A tryptophan on one of the helices of the flagellar protein FlgN is the landmark of this binding site, a broad aromatic side chain on a surface otherwise rich in glutamates and serines. The target is an FlgN from an FCB group bacterium (possibly just one domain of it), and the binder is a nanobody. All the structures and binding effects here come from computation, so none should be taken as an experimental result.

Target sequence: MLAQSKEVDVDQLVVRLIDIIEKEVSTFEQLLEMLQHQQKALVTHAVDEIEAAVDQQHSLADQTSILENARVLVVEELAEALSVDPKTLTISRLLEFMPSSDAERLAWMRESLVDIQDQIAETNRHNTLLIKQSLKYVDKTMQILSGGEDSSGAYVQSGKVEVRAASPRTVMNQVV

Starting nanobody: EVQLVESGGGLVQAGGSLRLSCVASGITISSKYMAWYRQPPGNERDWVATIHRSKTLSADSVKGRFTVSRDNAKNTLYLQMNSLEPEDTATYYCWDNPYDIWGQGTLVTVSS

A model of the two together, with the target as the first chain:
Amino acid sequence: MLAQSKEVDVDQLVVRLIDIIEKEVSTFEQLLEMLQHQQKALVTHAVDEIEAAVDQQHSLADQTSILENARVLVVEELAEALSVDPKTLTISRLLEFMPSSDAERLAWMRESLVDIQDQIAETNRHNTLLIKQSLKYVDKTMQILSGGEDSSGAYVQSGKVEVRAASPRTVMNQVV
Amino acid sequence: EVQLVESGGGLVQAGGSLRLSCVASGITISSKYMAWYRQPPGNERDWVATIHRSKTLSADSVKGRFTVSRDNAKNTLYLQMNSLEPEDTATYYCWDNPYDIWGQGTLVTVSS
């Protein structure tokens, strides 16, 4: 029957949307775990672990982008099947065309996705601060070791300036 | 390796209660998106309930009767099943979304 075929098509698109959102949640959970691992590695100065976390961030970000594009396409297909503008297709609008339990599930999963995204943003902000503090500490250490001889100091080492005053050997012994 | 092991299934009379457990090893399940599914004899696997963080949602067929919860200290997911009906007879599976991992299942039989 044509009516049954139309309802099955929408039902199948809803199943695809649920599947995509669950995969987005999975990918974001993995990203959050990786960011939490990176935070631990930053605190313990485990350079190899920091580098591995960065590589994995790129892979997970790529996966997230693919899933977001897939979600947009399914929403566009749903909007076409429902004869509505995709930009106006909200959960409330979906209630008009699907069982309320499916719409409730979608809304709940969307809230889960937003919650994970918020935690990713917060963890990433903390990691950025940790990185900035580490860089600041390194710069200050380099400045102390290079400038510990500024007793000669007419130098206007007003933050620029260098630092050619420090011997290359002294600097290399510390940096590497 | 990552494993999910369900337990707590068995035979129970209609109107009775059971609590299912899903013990995870090799991963930490705190705060993660996890779910219970069930497969009635001869039928496809159906979604039962989901937990993410402390928020839960249950399928209409079990809403008000089944409660999903998690004990982070024991790394264990629970399904409390009350007011059981013969239609709840199924093999119940625990699912870990982040790694797409299923347990082996535990059989629940509800007699009338």

Residues are numbered sequentially along each chain, with no antibody numbering scheme. The tryptophan is target W108, and in the starting model the binder's Y33, T50, H52, K55 and L57 gather around it. The binder's CDR3 lies along a second helical stretch, from target E22 to E33. In each round a script makes one or more swaps in the working design, meaning the best one so far, and the variant is compared with that design.

Round 1 is R53K+N97L, and predicted binding is far weaker. In CDR2, binder R53 forms a salt bridge with target D115 and a hydrogen bond to Q119. In CDR3, N97 hydrogen bonds to the backbone of target E22 and S26. Lysine keeps the positive charge, whereas leucine has roughly the size of asparagine but none of its side-chain hydrogen bonding. That makes N97L the likelier culprit, although the variant has no reliable docked structure in which to check. Both swaps are dropped.

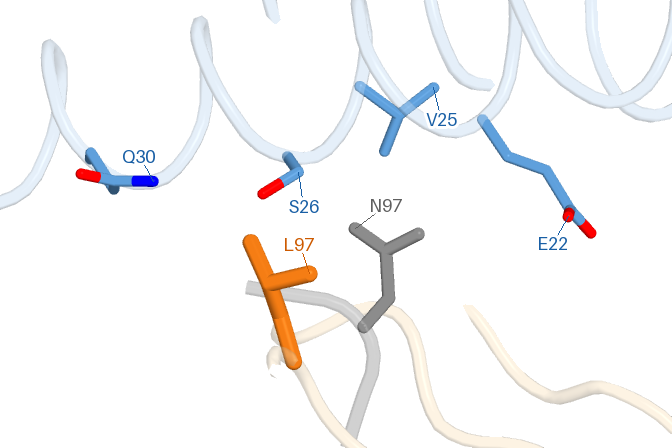
N97L with the variant laid onto the earlier design's pose, showing the old side chain in gray, the new one in orange and target E22, V25, S26 and Q30 in blue. The close-ups each come from a single predicted structure, whose polar contacts are dashed; the text goes by what most predictions agree on, which may be fewer bonds.

Round 2, K32L+R53K, scores about level with the working design. Binder K32 in CDR1 gives up its salt bridge to target E33, and the leucine only grazes E29. K53 still pairs with target D115 and rests against it. Since lysine is tolerated here, suspicion for round 1 falls more firmly on N97L. The starting sequence stays in place.

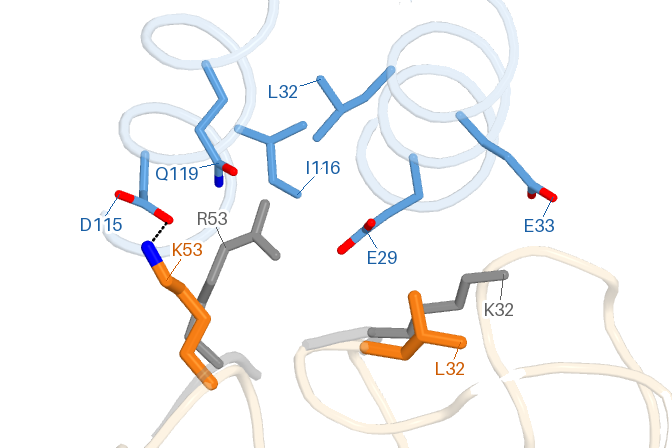
R53K and K32L, with target E29, L32, E33, D115, I116 and Q119.

Round 3 brings Y33N+Y99F, which is expected to be a much weaker binder. Binder Y33 in CDR1 spans both helical stretches, hydrogen bonding to target E22 and packing against V25, W108 and S112. Asparagine is too short and polar to replace that ring. Y99F, in CDR3, removes the hydroxyl available for a hydrogen bond to target E33. The model cannot place this variant with confidence, and the two effects cannot be separated. Neither swap is kept.

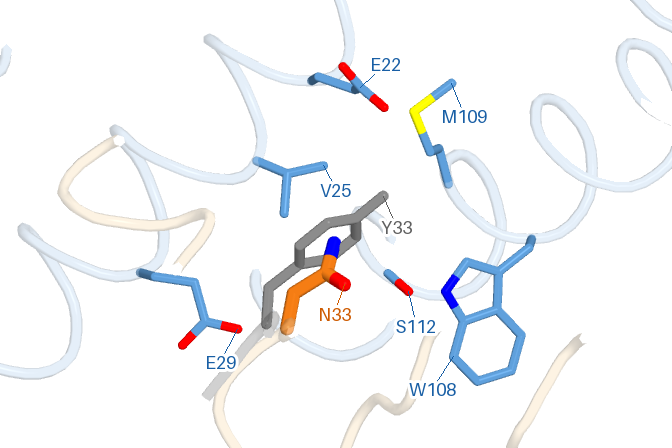
Y33N, with target E22, V25, E29, W108, M109 and S112.

In round 4, Y33K alone scores far below the working design. Again no dependable pose emerges. Lysine might seem a good partner for target E22, but a thin, flexible chain is a poor substitute for a flat ring against V25 and W108. Taken with round 3, this suggests that the aromatic packing matters and that a polar group alone is not enough. Y33 stays.

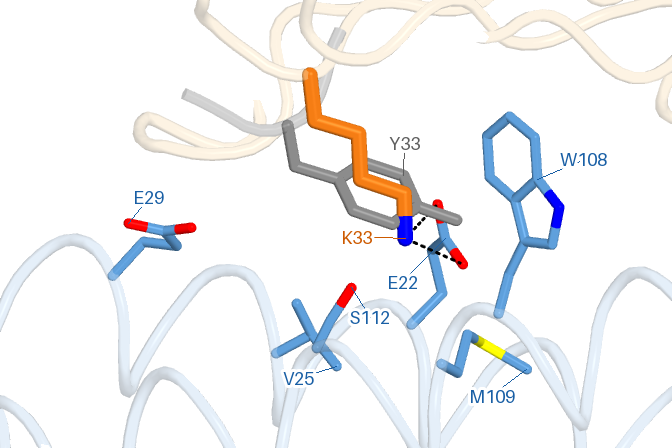
Y33K, with target E22, V25, E29, W108, M109 and S112.

Round 5 is T50L, and it is predicted to bind better. Binder position 50, in CDR2, packs against target W108 both before and after the swap. Leucine offers the indole ring a larger nonpolar surface than threonine does, which plausibly helps. Nearby, binder K55 also picks up a hydrogen bond to target S112, so some of the gain may come from the loop settling differently. T50L enters the working design.

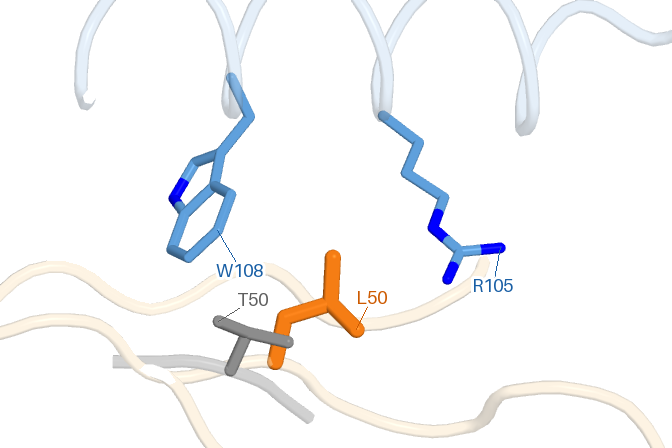
T50L, with target R105 and W108.

With P98F in round 6, predicted binding is stronger. In the current model, binder P98 in CDR3 only brushes target S26. Phenylalanine makes a backbone hydrogen bond to S26 and lays its ring along E29, Q30 and E33. Those residues are polar at their tips, but their methylene groups give a large side chain something to rest on, and this added coverage is the likely benefit. Elsewhere, binder D60 comes into contact with target S101. The working design now carries T50L+P98F.

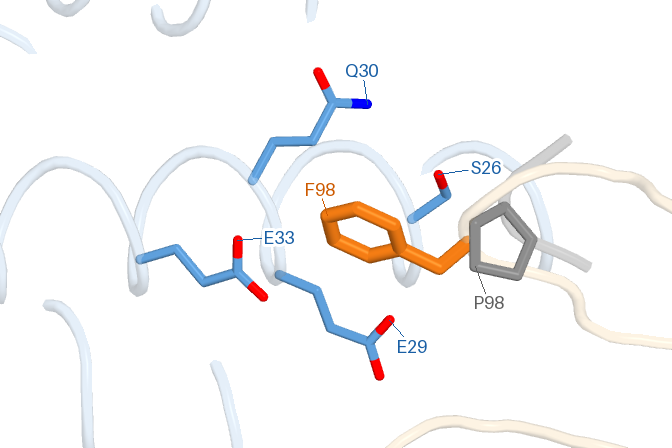
P98F, with target S26, E29, Q30 and E33.

Round 7, L50T+K55R, scores above that design. Binder position 50 returns to threonine, keeping its contact with target W108 but losing the one leucine has with R105. In CDR2, K55 packs on W108 and forms a salt bridge with target E111. R55 keeps both, packs on E111 as well, and hydrogen bonds to the W108 backbone and to S112, as suits a guanidinium group that can serve several partners at once.

Binder H52 also gains packing on target I116, while the contacts from binder Y33 to M109, R53 to Q119 and D60 to S101 disappear. Arginine's network is an attractive explanation, but K55R is not tested alone, so the credit belongs to the pair. Both swaps are carried forward, leaving the working design at K55R+P98F relative to the start.

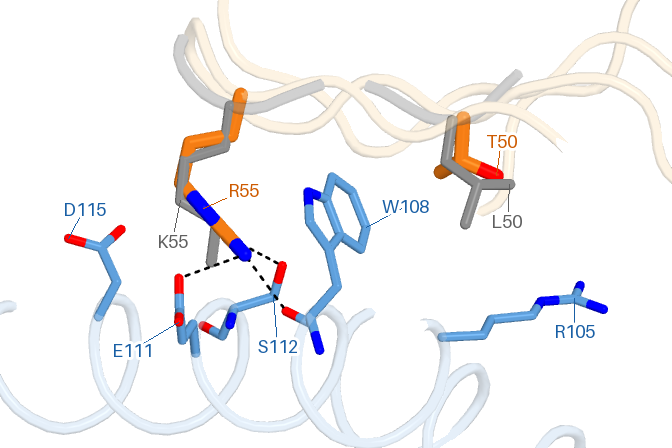
K55R and L50T, with target R105, W108, E111, S112 and D115.

Round 8 tries K32R+L57G and is predicted to bind worse. Binder R32 keeps the salt bridge with target E33. The larger change is in CDR2, where L57 lies across target E104, R105 and W108, and glycine leaves only a faint contact with W108. Binder H52 also loses I116, and new hydrogen bonds from binder Y37 to R105 and R53 to Q119 evidently do not compensate. Lost leucine packing is the probable cause, and the variant is set aside.

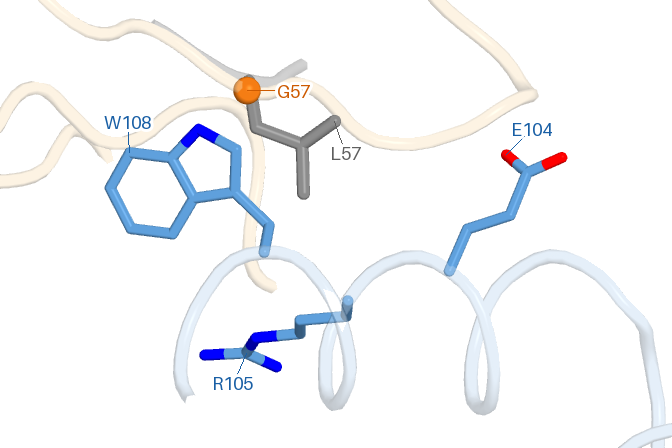
L57G, with target E104, R105 and W108.

Round 9 is F98R, which leaves predicted binding essentially unchanged. Arginine covers the same target E29, Q30 and E33 and keeps the backbone hydrogen bond to S26. It adds another to Q30 and a salt bridge with E33. Around target E29, binder K32 and Y33 gain contacts while H52 loses its hydrogen bond. The extra charge pair brings no net benefit, which suggests that reaching along this helix matters more than matching its charge. F98 remains.

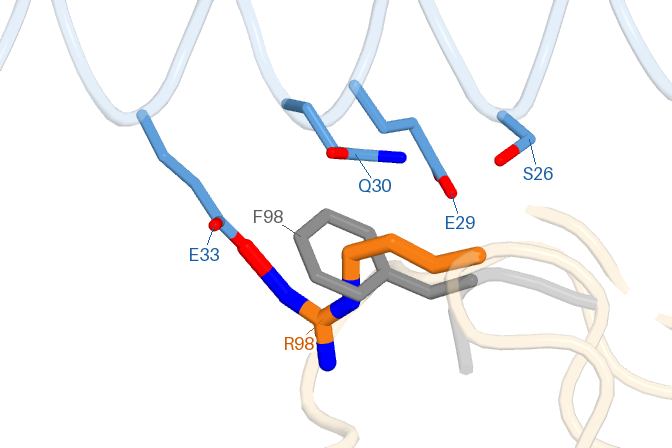
F98R, with target S26, E29, Q30 and E33.

In round 10, R53G+F98M scores about the same as the working design. Binder M98 reproduces the phenylalanine's contacts, consistent with a position that accepts various long side chains. G53 has no lasting contact with the target, so its salt bridge to D115 is gone, but binder R55 now pairs with D115 and may be covering the loss. Binder Y33 gains a backbone hydrogen bond to target E29, and H52 slips off I116. Nothing is carried forward.

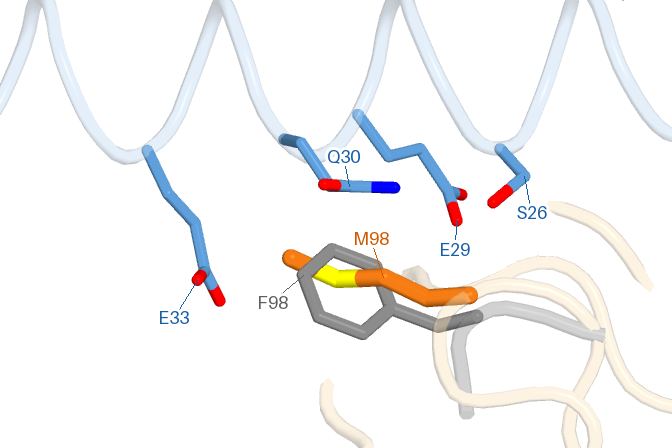
F98M, with target S26, E29, Q30 and E33.

Round 11, L57D, makes predicted binding much weaker. The variant has no trustworthy pose, so the explanation rests on the leucine's surroundings. Aspartate removes nonpolar packing against target W108 and would put a negative charge near E104, which already has binder D60 close by. Target R105 could offer a salt bridge, but that is apparently no rescue. L57 is retained.

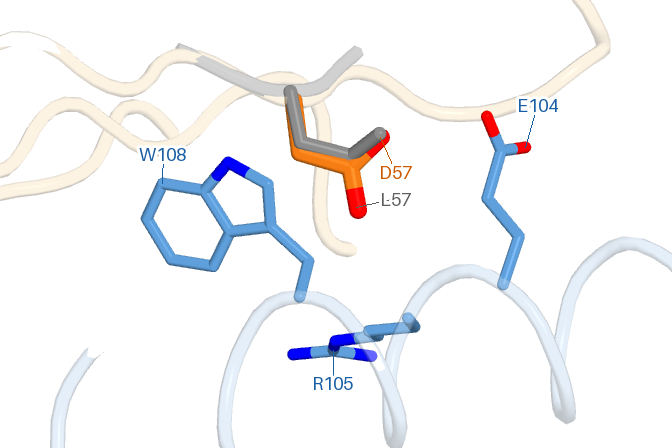
L57D with the variant laid onto the earlier design's pose, alongside target E104, R105 and W108.

Round 12 combines L57W+N97P and scores far below the working design. Binder W57 touches target W108 but lacks leucine's contacts with E104 and R105. P97 packs on target E22 and K23, yet has neither a side-chain amide nor a backbone NH, and the hydrogen bonds to E22 and S26 vanish.

The interface seems to shift as well. Binder R53 pairs with target E29, Y37 reaches E22 and W95 meets K23, while H52 leaves S112 and R55 loses its hydrogen bond to the W108 backbone. Either swap could be responsible, and both are discarded.

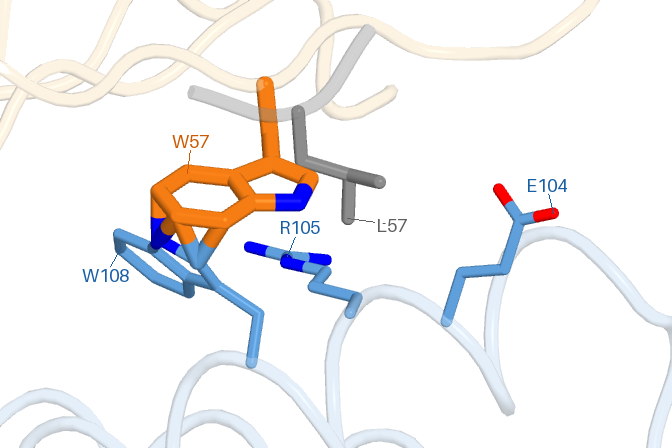
L57W, with target E104, R105 and W108.

Round 13 is K32R+Y99G, and it is expected to bind about as well as the working design. This time binder R32 only skims target E29 and E33, with no salt bridge, while Y33 gains packing on S112. Binder Y99 has no persistent target contact in the working design, so glycine has little to take away. These results point further toward L57G as the problem in round 8 and Y33N in round 3, though the backgrounds are not identical. The working design is unchanged.

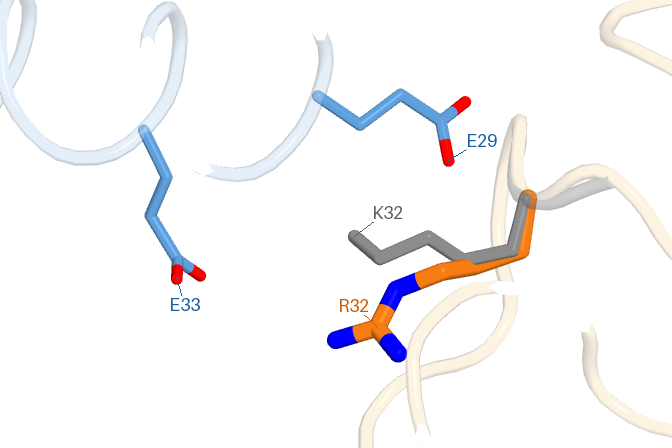
K32R, with target E29 and E33.

For S31T+I51S in round 14, the score hardly moves. Binder position 31 in CDR1 is at the fringe of target E29, and position 51 in CDR2 makes only marginal contact with W108. The swaps alter neither relationship, which probably explains the indifference. They are not adopted.

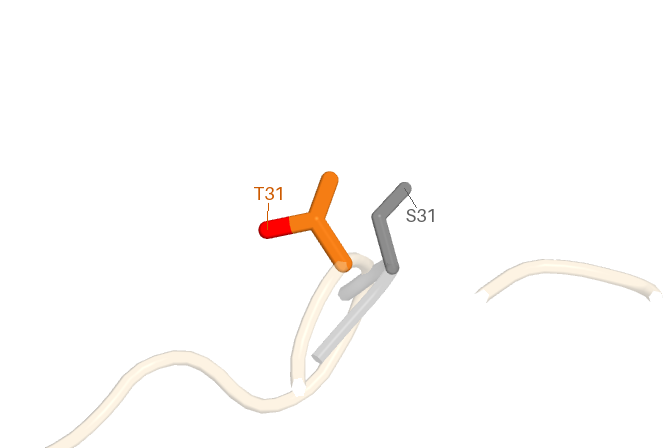
S31T, with no target residue close enough to be drawn.

Round 15, R53G+N97W, is predicted to bind far worse, and the model finds no convincing placement for it. Binder R53G removes the salt bridge with target D115, but that loss is tolerated in round 10. N97W is therefore the stronger suspect, since it puts a bulky ring where a small amide fits against the backbone of target E22. Both swaps are rejected.

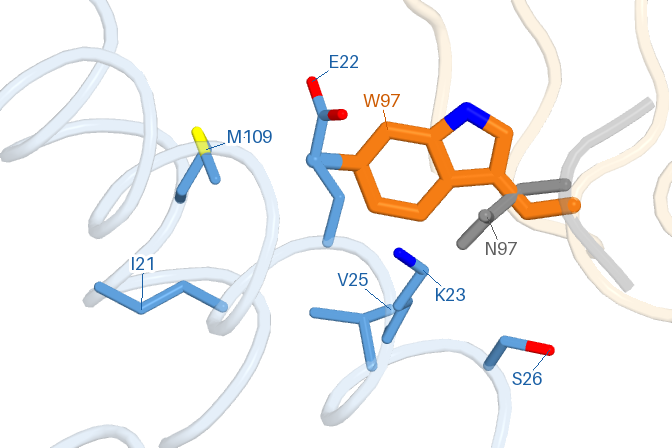
N97W, with target I21, E22, K23, V25, S26 and M109.

Round 16 tests N97K alone, and it is expected to be a weaker binder. Lysine forms salt bridges with target D19 and E22 and packs on E22, K23 and S26, but asparagine's hydrogen bonds to the E22 backbone and to S26 are gone. Binder F98 loses its own hydrogen bond to S26, W95 leaves E22 and H52 leaves I116, although S31, Y33 and H52 find new contacts between target V25 and E29. The likely lesson is that asparagine holds CDR3 in register, and exposed salt bridges do not make up for that. N97 stays.

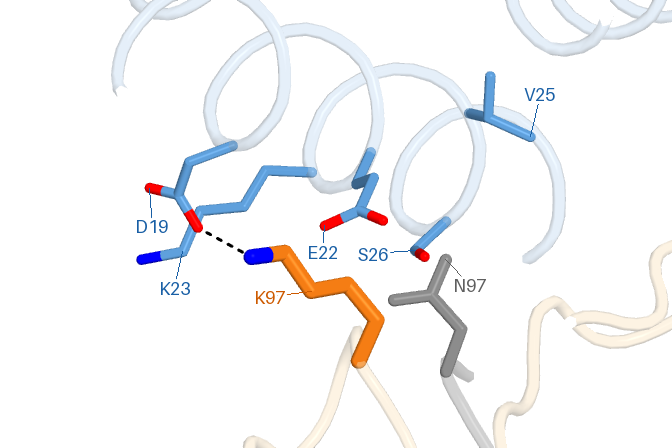
N97K, with target D19, E22, K23, V25 and S26.

Round 17 is K32N+I51L, with no real change in predicted binding. Binder N32 makes no sustained target contact, so the salt bridge to E33 again appears dispensable. Binder L51, like the isoleucine before it, scarcely reaches target W108. Neither swap is kept.

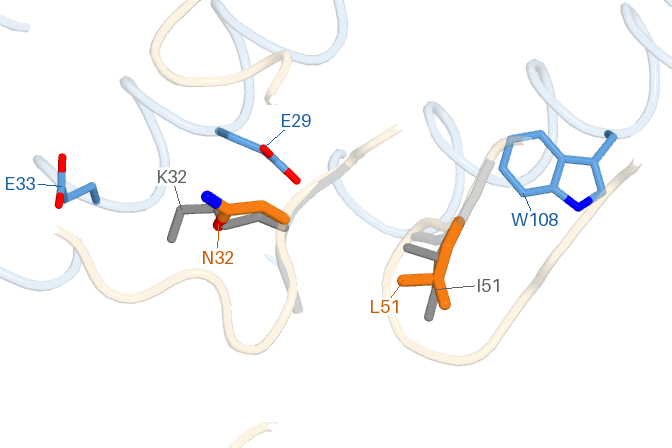
K32N and I51L, with target E29, E33 and W108.

The best design overall is the one from round 7, which differs from the start by K55R+P98F. It is predicted to bind far better than the starting nanobody, and its interface is modelled with confidence.

Final nanobody: EVQLVESGGGLVQAGGSLRLSCVASGITISSKYMAWYRQPPGNERDWVATIHRSRTLSADSVKGRFTVSRDNAKNTLYLQMNSLEPEDTATYYCWDNFYDIWGQGTLVTVSS

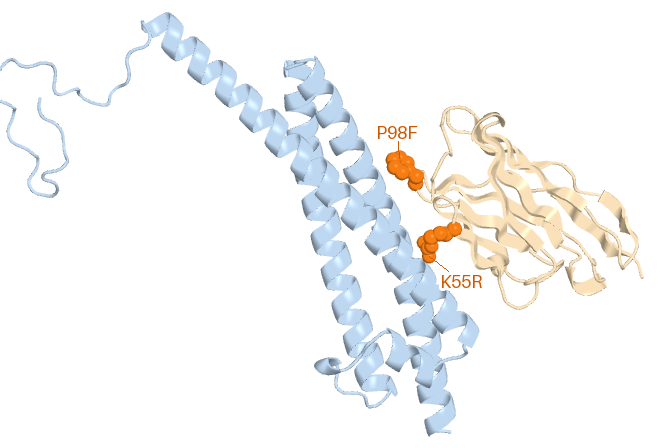
The whole final complex, with the target in pale blue, the binder in pale orange and the side chains that differ from the start as orange spheres.

The predictions favor a binder that closely surrounds target W108 and fastens CDR3 to the helix running from E22 to E33. Around the tryptophan, that means tyrosine at binder position 33, bridging to target E22 and V25, and leucine at 57, lying across E104, R105 and W108. Threonine or leucine can serve at 50. The best design has arginine at 55, linking target W108, E111 and S112. Binder H52 reaches target E29, W108, S112 and I116, though it is never varied.

In CDR3, the models prefer asparagine at 97 for its hydrogen bonds to target E22 and S26. At 98 they prefer a long side chain over E29, Q30 and E33, with phenylalanine, arginine and methionine faring similarly. Binder positions 31, 32, 51, 53 and 99 look forgiving in the combinations tried.

What the predictions disfavor is trading close packing or backbone hydrogen bonds for a possible charge pair. Lysine at 33, aspartate at 57 and lysine at 97 each lower predicted binding on their own, and every variant that replaces Y33, L57 or N97 scores below the design it comes from.